Engineer: The target is a carboxylesterase from Bacillales.

Target sequence: MKLVPPQSFTYRGGARAALLLHGYTGNTLHVRKLGRFLNDRGYTCHGPLYKGHGSTPEELLHTKPSEWWKSAVDGYEYLEQEGYEEIAVVGVSLGGVFSLRLGTLFPAKAIVSMCAPIREKDNEDILRRVLEYARWFKSIEGKEEPQIEQELTQLAEEPLHSLDQLRKLIASTASQVKRISAPTMIMQGELDEELYLESARIIYEDLTMPLKELKWYDQSGHILTMDKQHDLVFEDVYRFLEDLEWDAASSSGE

Starting minibinder: MLSDDEAREIFAELYALYKGGNYEGIRKMLKKSKKKLIKALIFARKVNKDDDDVSEIFAIIAYLYQ

Modelled complex:
């Protein structure tokens, strides 16, 4: 049995738009519940699925971070083409990095970055994480342990050029955070790894835009939108966006 | 081997934890009975194809698996 991958989504609402960006090894389900929450409150929400994500681990490993980034840019440009002039960008993990990076290149209405790193782990650690994801994926497909071990061994022998590119993309984004002129909120789960905790502090400190916030979630880990405090996370995103001055009127009575 | 009835019961417990927001209970289930949980998820997917809650449960389990 093969898993049916999730897809890009668009929840149409009023004229205020949010681009919702998922994390690495993840898919649009990372942000779909947030998308429904904001859409129920009058926002138009778009969540692009990155190339190679939401399918097999093999497809993921055969794609490049530049292609994932292009998917995020295409999502932003899609909302522009549909006539949305004010676009908030909200992302988790790698999607948080992409949200910051869009904020350095586009006139986004706001940036919300969740659990974004300023650097990535070495390639051995990243590969281990991908192989853990691959093991879970193959288990859910109903494969038996001997087949899974054989396929993981073959997967581990693949060249890891895409992981070096990922590290470079993350580092280059971190070096450019000071260029962001949009209001920005940094959100971080406290049960996450120290790398991400320190990253949140550094990103917040490096923002030169005075309308900036740093929010901590003491009972949450890496994927805030799917963790214990996700309702609080969603409400904080909504309040941050509602406090901004939008040219477009709110469509759902606040 | 997990029977269909056993798989259905395990998934019903998982579904109740998910709907109640009890992610610690989900973590405990995963830690205690990983292989049984995976088989229950495979069964649930077979009978609830394209169900949004089933898809979200899969994504949450993938997150918590690490």
């Amino acid at each position: 049995m093969k898993l049916v991958p999730p897809q890009s989504f668009t929840y149409r609402g009023g004229a205020r738009a949010a681009l919702l960006l998922h994390g690495y090894t993840g898919n649009t389900l990372h942000v779909r519940k947030l998308g429904r929450f904001l859409n129920d409150r009058g926002y138009t929400c778009h969540g692009p699925l990155y190339k190679g994500h939401g399918s097999t681990p093999e497809e993921l490993l055969h794609t490049k971070p530049s292609e994932w980034w292009k998917s995020a840019v295409d999502g932003y440009e899609y909302l522009e083409q549909e006539g949305y002039e004010e676009i908030a960008v909200v992302g988790v993990s790698l999607g948080g990095v992409f949200s910051l990076r869009l904020g350095t290149l586009f006139p986004a209405k706001a940036i919300v970055s969740m659990c974004a790193p300023i650097r990535e782990k070495d390639n051995e650690d990243i590969l281990r994480r991908v192989l853990e994801y691959a093991r879970w994926f193959k288990s859910i497909e109903g494969k038996e342990e001997p087949q899974i071990e054989q396929e993981l061994t073959q997967l581990a022998e693949e060249p890891l050029h895409s992981l070096d590119q990922l590290r470079k993309l993350i580092a280059s984004t971190a070096s450019q955070v000071k260029r962001i002129s949009a209001p920005t909120m940094i959100m971080q789960g406290e049960l996450d790894e120290e790398l991400y905790l320190e990253s949140a502090r550094i990103i917040y400190e490096d923002l030169t835009m005075p309308l900036k916030e740093l929010k901590w979630y003491d009972q949450s880990g890496h994927i805030l939108t799917m963790d214990k405090q996700h309702d609080l996370v969603f409400e904080d995103v909504y309040r941050f966006l509602e406090d901004l001055e939008w040219d477009a009127a709110s469509s759902s009575g606040e | 081997m997990l029977s269909d009835d056993e798989a259905r019961e395990i998934f019903a417990e998982l579904y109740a934890l998910y709907k109640g927001g009890n992610y610690e209970g989900i973590r405990k289930m995963l830690k205690k009975s990983k292989k049984k949980l995976i088989k229950a998820l495979i069964f649930a997917r077979k009978v609830n194809k394209d169900d949004d809650d089933v898809s979200e449960i899969f994504a949450i389990i993938a997150y918590l698996y690490q």

All structures and binding effects here are computed, not measured.

The first variant makes swaps I42V and I61A. Binder Ile42 rests on target Met1 and Ile140, while Ile61 only grazes target Trp136. Does the pair give stronger binding than the starting design?

Analyst: Yes, stronger binding is predicted, so this becomes the current lead. Val42 lies against target Ile140 and Gly142, and Ala61 settles onto Trp136, though binder Ile38 leaves Ile140. Smaller side chains may let the helices sit closer, but neither swap can take the credit alone.

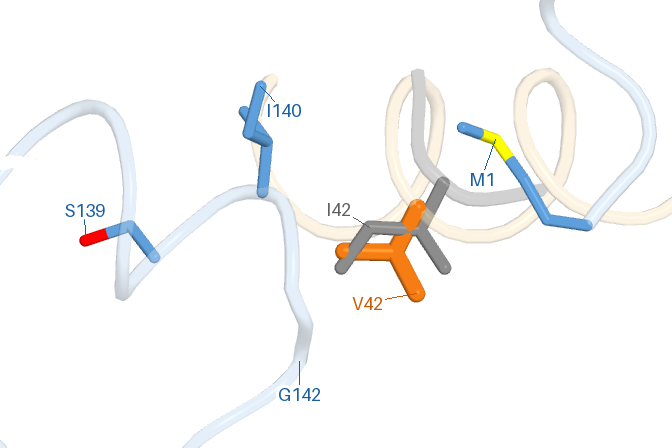
I42V beside target Met1, Ser139, Ile140 and Gly142, with the old side chain gray, the new one orange and target residues blue. In every panel, a dashed line is a polar contact in that particular model; the text counts only contacts that most of the models share.

Engineer: Binder Ala62, in helix 4, lies against target Trp136. Does the A62G variant still hold on as well?

Analyst: Yes, and even better in the prediction, so it takes the lead. Gly62 only brushes Trp136. Binder Tyr23 gains target Lys228, while binder Phe58 loses Ile140. Glycine usually costs helix stability, so I infer that making room beside the bulky tryptophan matters more here.

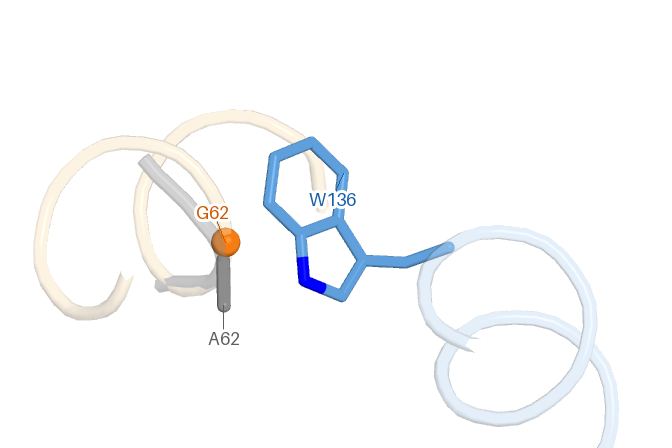
A62G beside target Trp136.

Engineer: Binder Phe58 touches target Leu3, and the terminal Gln66 skims target Glu132 and Tyr133. What are F58W and Q66R likely to do to binding?

Analyst: Likely diminish it greatly. Trp58 reaches target Leu3 and Ile140, and Arg66 skims Thr25 and Glu132. However, binder Asp50 loses target Val4, and binder Tyr63 loses Met226. The larger ring may pry the surfaces apart, though the arginine could contribute too.

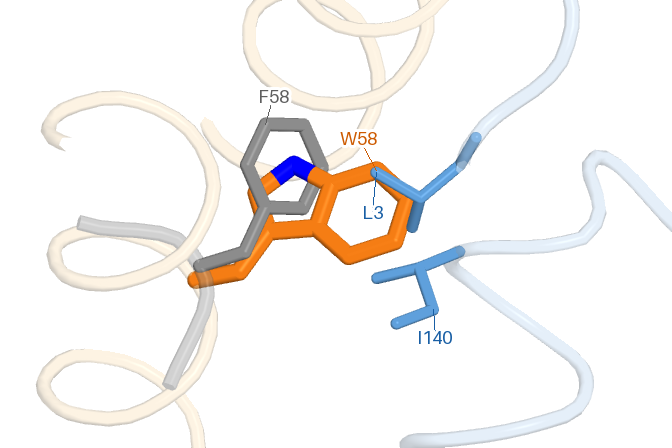
F58W with target Leu3 and Ile140.

Engineer: Binder Ala59 sits on target Leu29. Is A59V predicted to strengthen or weaken binding?

Analyst: Predicted to weaken it sharply. Val59 touches target Met226 as well as Leu29, and binder Tyr23 trades target Lys228 for a hydrogen bond to Lys33. The site probably has too little room for a branched side chain, and valine also suits a helix less well than alanine.

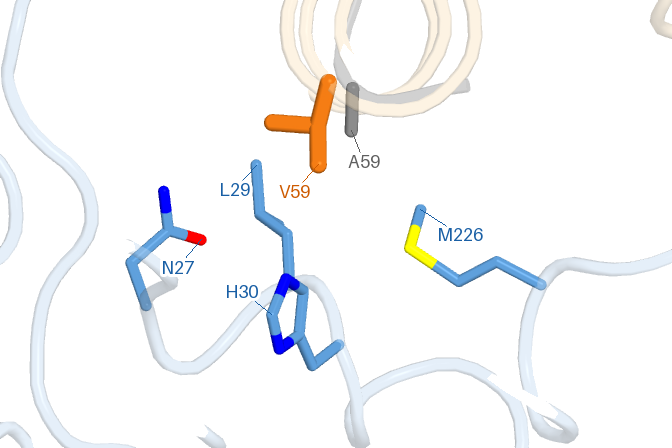
A59V among target Asn27, Leu29, His30 and Met226.

Engineer: Next are K46Y and Y63T. Binder Lys46 grazes target Met1. Binder Tyr63 nestles against target Ile223, Met226 and Asp227, hydrogen-bonding to Asp227 and the backbone of His222 and Ile223. Would this variant improve on the current lead?

Analyst: No, it is a large predicted setback. Tyr46 rests on target Met1, and Thr63 keeps Ile223 and Met226, but the hydrogen bonds from position 63 vanish. Binder Glu24 also ends up near the like-charged target Asp227. Threonine's short reach is the likeliest problem, although the swaps come together.

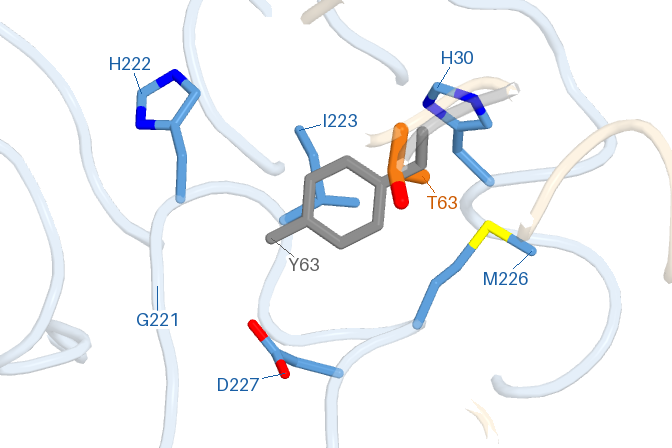
Y63T with target His30, Gly221, His222, Ile223, Met226 and Asp227.

Engineer: Binder Asp50, in a loop, touches target Val4, and binder Glu56 forms a salt bridge with target Arg32. How do D50Y and E56W alter the interaction?

Analyst: The predicted interaction is greatly diminished. No reliable bound arrangement emerges, so I can't describe new contacts. Replacing acids with bulky aromatics plausibly sacrifices attraction to this positively charged stretch of the target.

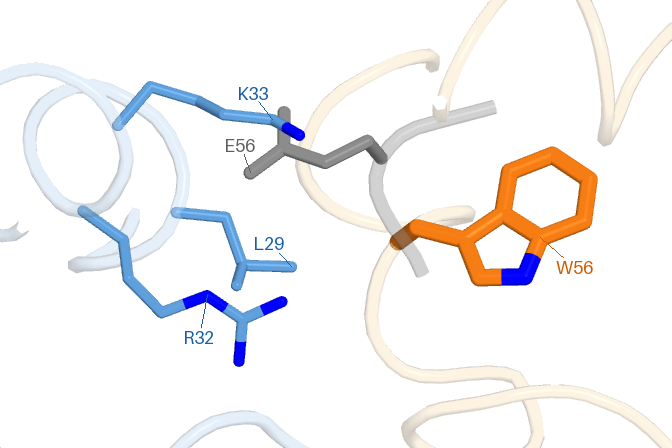
E56W near target Leu29, Arg32 and Lys33.

Engineer: Binder Arg45 lightly touches target Met1, Lys2, Leu3, Ile140 and Glu141, while binder Asn48 has no lasting partner. Do R45Q and N48D bring stronger binding?

Analyst: No, predicted binding weakens. Gln45 rests on target Leu3 and hydrogen-bonds to the Ile140 backbone, and Asp48 grazes Met1. Those contacts don't explain the loss.

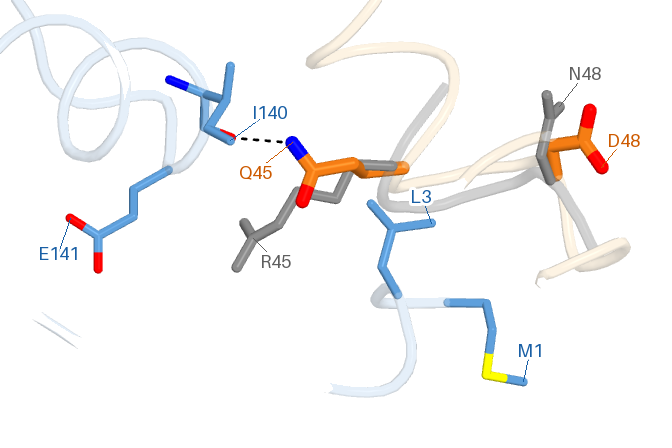
R45Q and N48D with target Met1, Leu3, Ile140 and Glu141.

Engineer: Binder Glu24 makes no consistent contact, and Phe58 still lies on target Leu3. With E24D and F58I, does the binder hold on as well?

Analyst: Yes, and the model has it holding better, making this the current lead. Asp24 forms a salt bridge with target Lys228. Ile58 shifts to target Ile140, which binder Leu41 now also meets. The charge pairing, a snugger hydrophobic fit or both could be responsible.

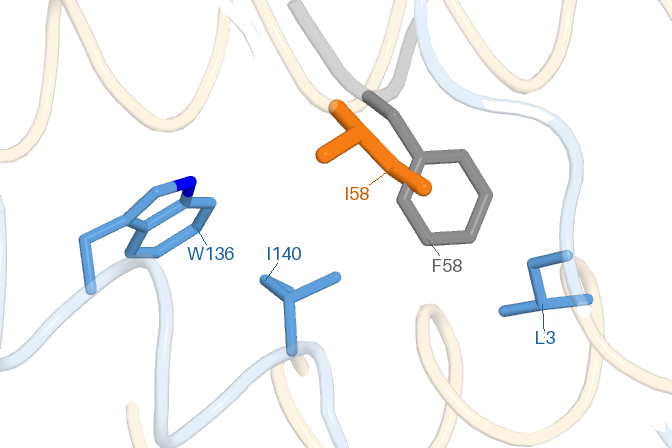
F58I with target Leu3, Trp136 and Ile140.

Engineer: What are V47T and A59V likely to do together? Binder Val47 has no regular target partner, and Ala59 sits on target Leu29.

Analyst: Likely diminish binding. Thr47 finds no partner either, and Val59 again adds target Met226. That fits the earlier suggestion of crowding at 59, though the threonine's share is unknown.

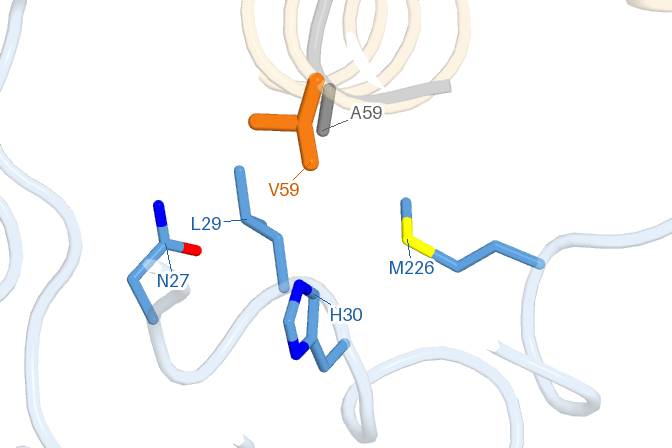
A59V surrounded by target Asn27, Leu29, His30 and Met226.

Engineer: Binder Ile58 contacts target Ile140, and Gly62 brushes target Trp136. Are I58F and G62F predicted to strengthen or weaken binding?

Analyst: Predicted to weaken it severely. Phe58 touches target Leu3 and Ile140, and Phe62 meets Tyr133 and Trp136. Elsewhere, binder Tyr23 loses target Met226 and binder Glu56 loses Lys33. Earlier leads tolerate Phe58, so I mainly suspect the ring at 62, where even alanine does worse than glycine.

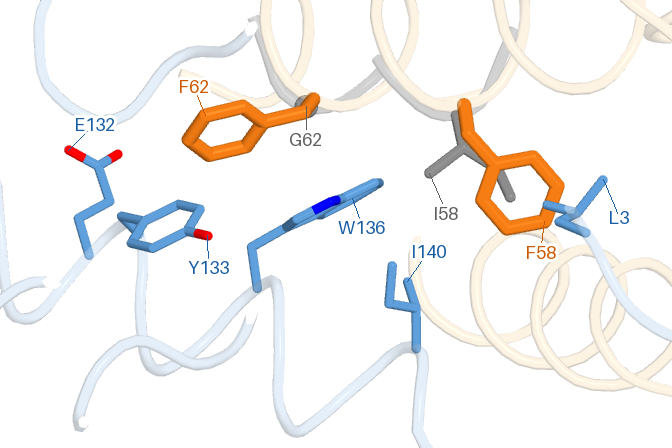
I58F and G62F with target Leu3, Glu132, Tyr133, Trp136 and Ile140.

Engineer: Binder Leu41 lies against target Trp136 and Ile140, and Ala61 against Trp136. Would moving to the L41F and A61Q variant be an improvement?

Analyst: No, the prediction is a major setback, with no dependable placement on the target. Both swaps add bulk around Trp136 and may overfill that space, but I can't separate their effects.

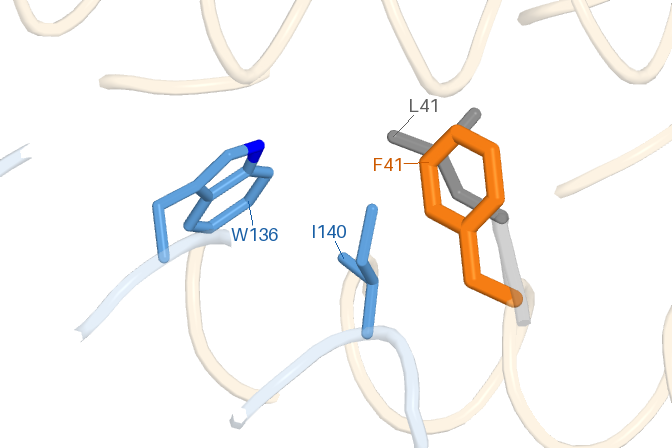
L41F with target Trp136 and Ile140.

Engineer: Binder Ser55 skims target Leu29 and Arg32, and Tyr65 leans on target Trp136. How do S55A and Y65S change the interaction?

Analyst: The predicted interaction is enhanced, and this becomes the current lead. Ala55 grazes target Leu29 and Ser65 still touches Trp136, while binder Tyr23 loses target Lys228 and binder Glu56 loses Lys33. The contacts offer no clear explanation. Alanine may steady the helix, or serine may ease crowding at the tryptophan.

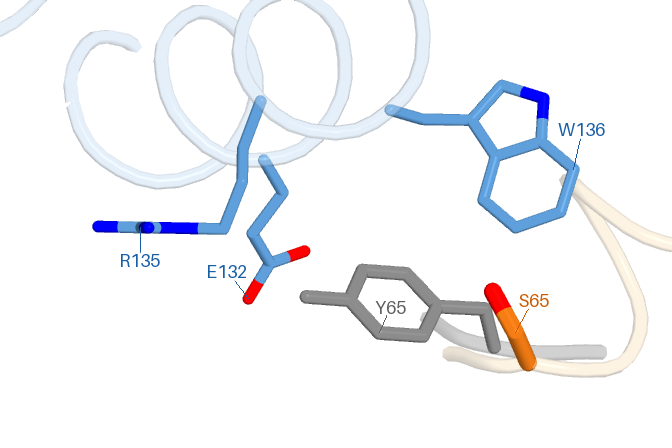
Y65S with target Glu132, Arg135 and Trp136.

Engineer: Binder Arg45 now rests on target Leu3. Does R45Q alone give stronger binding than the current lead?

Analyst: No, predicted binding roughly matches it, so Arg45 stays. Gln45 touches target Met1 and hydrogen-bonds to the Ile140 backbone, apparently an even trade. This hints that N48D lies behind the earlier loss, although that variant builds on a different lead.

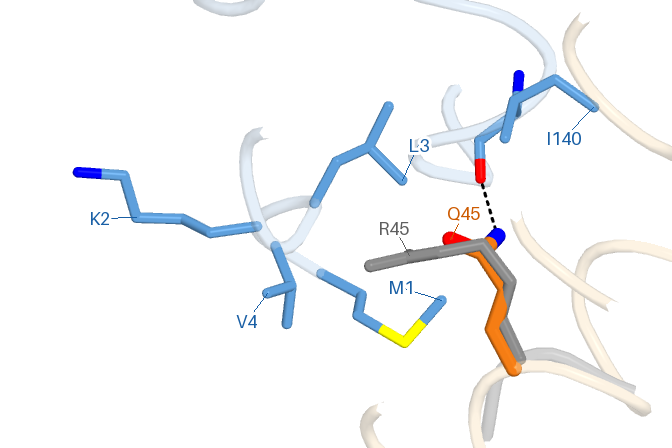
R45Q with target Met1, Lys2, Leu3, Val4 and Ile140.

Engineer: Binder Leu37, in helix 3, has no stable contact with the target. Does the L37V variant hold on as well?

Analyst: Yes, about as well in the model, and the lead is unchanged. Val37 also stays clear of the target, which probably explains the indifference.

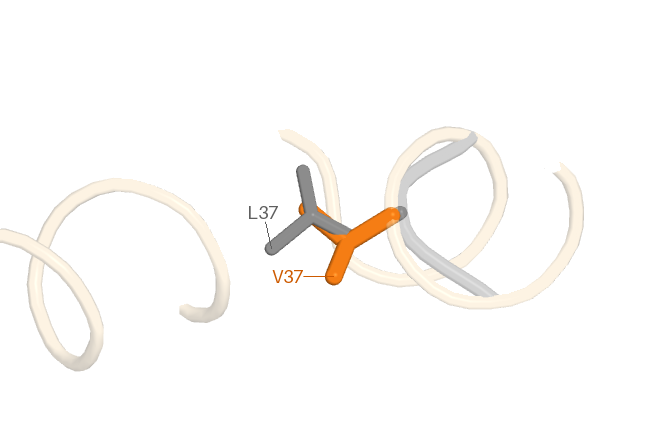
L37V, with no target residue near enough to draw.

Engineer: Binder Gly20, in helix 1, lacks a target partner, and Arg45 touches target Leu3. What are G20A and R45Q likely to do?

Analyst: Likely next to nothing. Ala20 stays off the target, and Gln45 again bonds to the target's Ile140 backbone. Binder Glu56 loses its salt bridge to target Arg36 without an evident net cost.

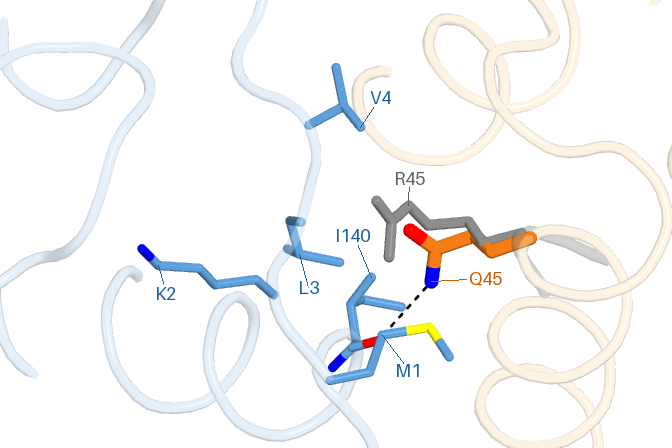
R45Q near target Met1, Lys2, Leu3, Val4 and Ile140.

Engineer: Now R45Q comes with K49F. Binder Arg45 lies on target Leu3, and Lys49 sits in a loop without lasting contact. Is binding predicted to strengthen or weaken?

Analyst: Neither; predicted binding stays about the same. Gln45 keeps target Leu3 and bonds to the Ile140 backbone. Phe49 finds nothing to settle against, so its hydrophobic surface presumably goes unused.

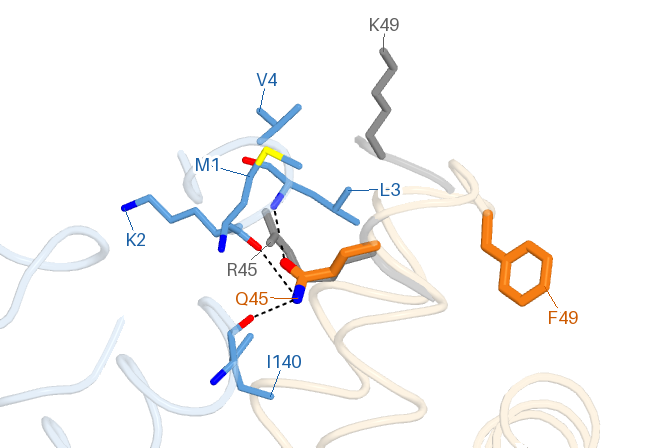
R45Q and K49F with target Met1, Lys2, Leu3, Val4 and Ile140.

Engineer: Would F11Y with R45Q improve on the current lead? Binder Phe11 doesn't engage the target, and Arg45 meets target Leu3.

Analyst: No, it is predicted to be a lateral change. Tyr11 remains unengaged, while Gln45 touches target Met1 and bonds to the Ile140 backbone. That hydrogen bond keeps appearing without any net gain, perhaps because water can satisfy the same groups.

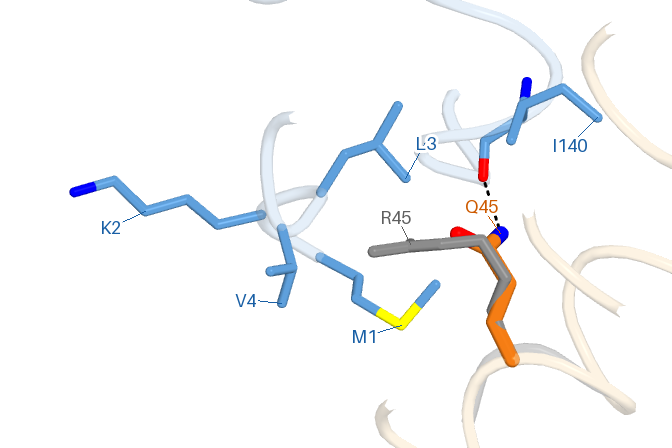
R45Q alongside target Met1, Lys2, Leu3, Val4 and Ile140.

Engineer: Binder Ile60 rests on target Met226. Binder Tyr63 touches it too, and hydrogen-bonds to target His222, Ile223 and Asp227. How do I60R and Y63L alter the interaction?

Analyst: It is greatly diminished in the prediction. Arg60 stays on target Met226 and bonds to its backbone. Leu63 keeps Ile223 and Met226 but cannot make the tyrosine's hydrogen bonds. Binder Tyr23 also loses target Met226 and His230, and binder Asp24 loses Lys228. As with threonine, hydrophobic contact alone seems insufficient at 63, though both variants carry a second swap.

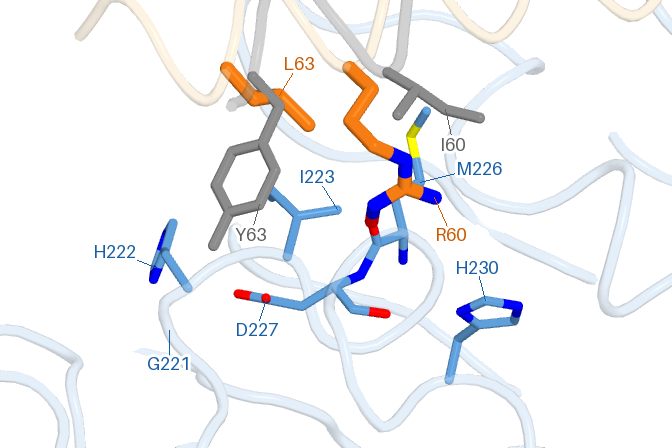
Y63L and I60R with target Gly221, His222, Ile223, Met226, Asp227 and His230.

Engineer: Which design is best overall?

Analyst: The lead that adds S55A and Y65S to I42V, I61A, A62G, E24D and F58I. It is predicted to bind far better than the starting design, with a confidently modelled interface.

Final sequence: MLSDDEAREIFAELYALYKGGNYDGIRKMLKKSKKKLIKALVFARKVNKDDDDVAEIIAIAGYLSQ

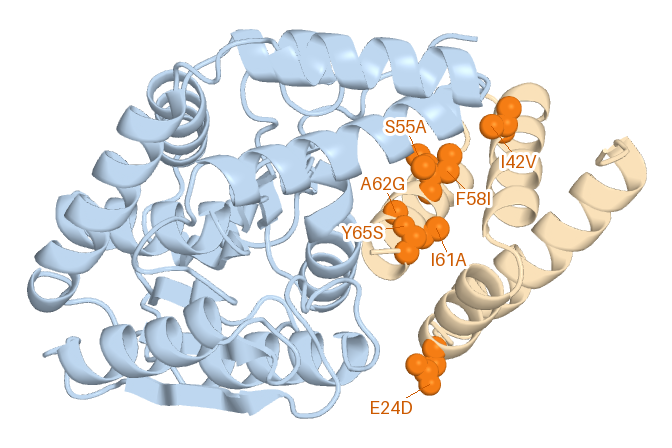
The final complex, with the target pale blue, the binder pale orange and side chains that differ from the start as orange spheres.

Engineer: What does this target want from a binder?

Analyst: Around target Trp136 and Ile140, the predictions favor compact side chains. Binder Ile38, Leu41, Val42 and Ile58 supply aliphatic contact, while small residues at 61, 62 and 65 appear to leave the tryptophan room. Binder Ala59 is best kept small against target Leu29.

At target residues 222 to 230, they favor binder Tyr63, whose ring and hydroxyl provide both packing and hydrogen bonds. Binder Tyr23 and Ile60 cover target Met226, binder Arg27 pairs with Asp227, and binder Asp24 lies against Lys228. The target's basic patch suits acids, with binder Asp52 and Glu56 pairing with Arg32, and Glu56 also with Arg36.

The predictions argue against added bulk at binder positions 41, 58, 59, 61 and 62, against losing Tyr63, and against trading the acids at 50 and 56 for aromatics, though most of that evidence comes from paired swaps. Position 45 accepts arginine or glutamine, and the swaps at 11, 20, 37 and 49, away from the interface, show no predicted benefit.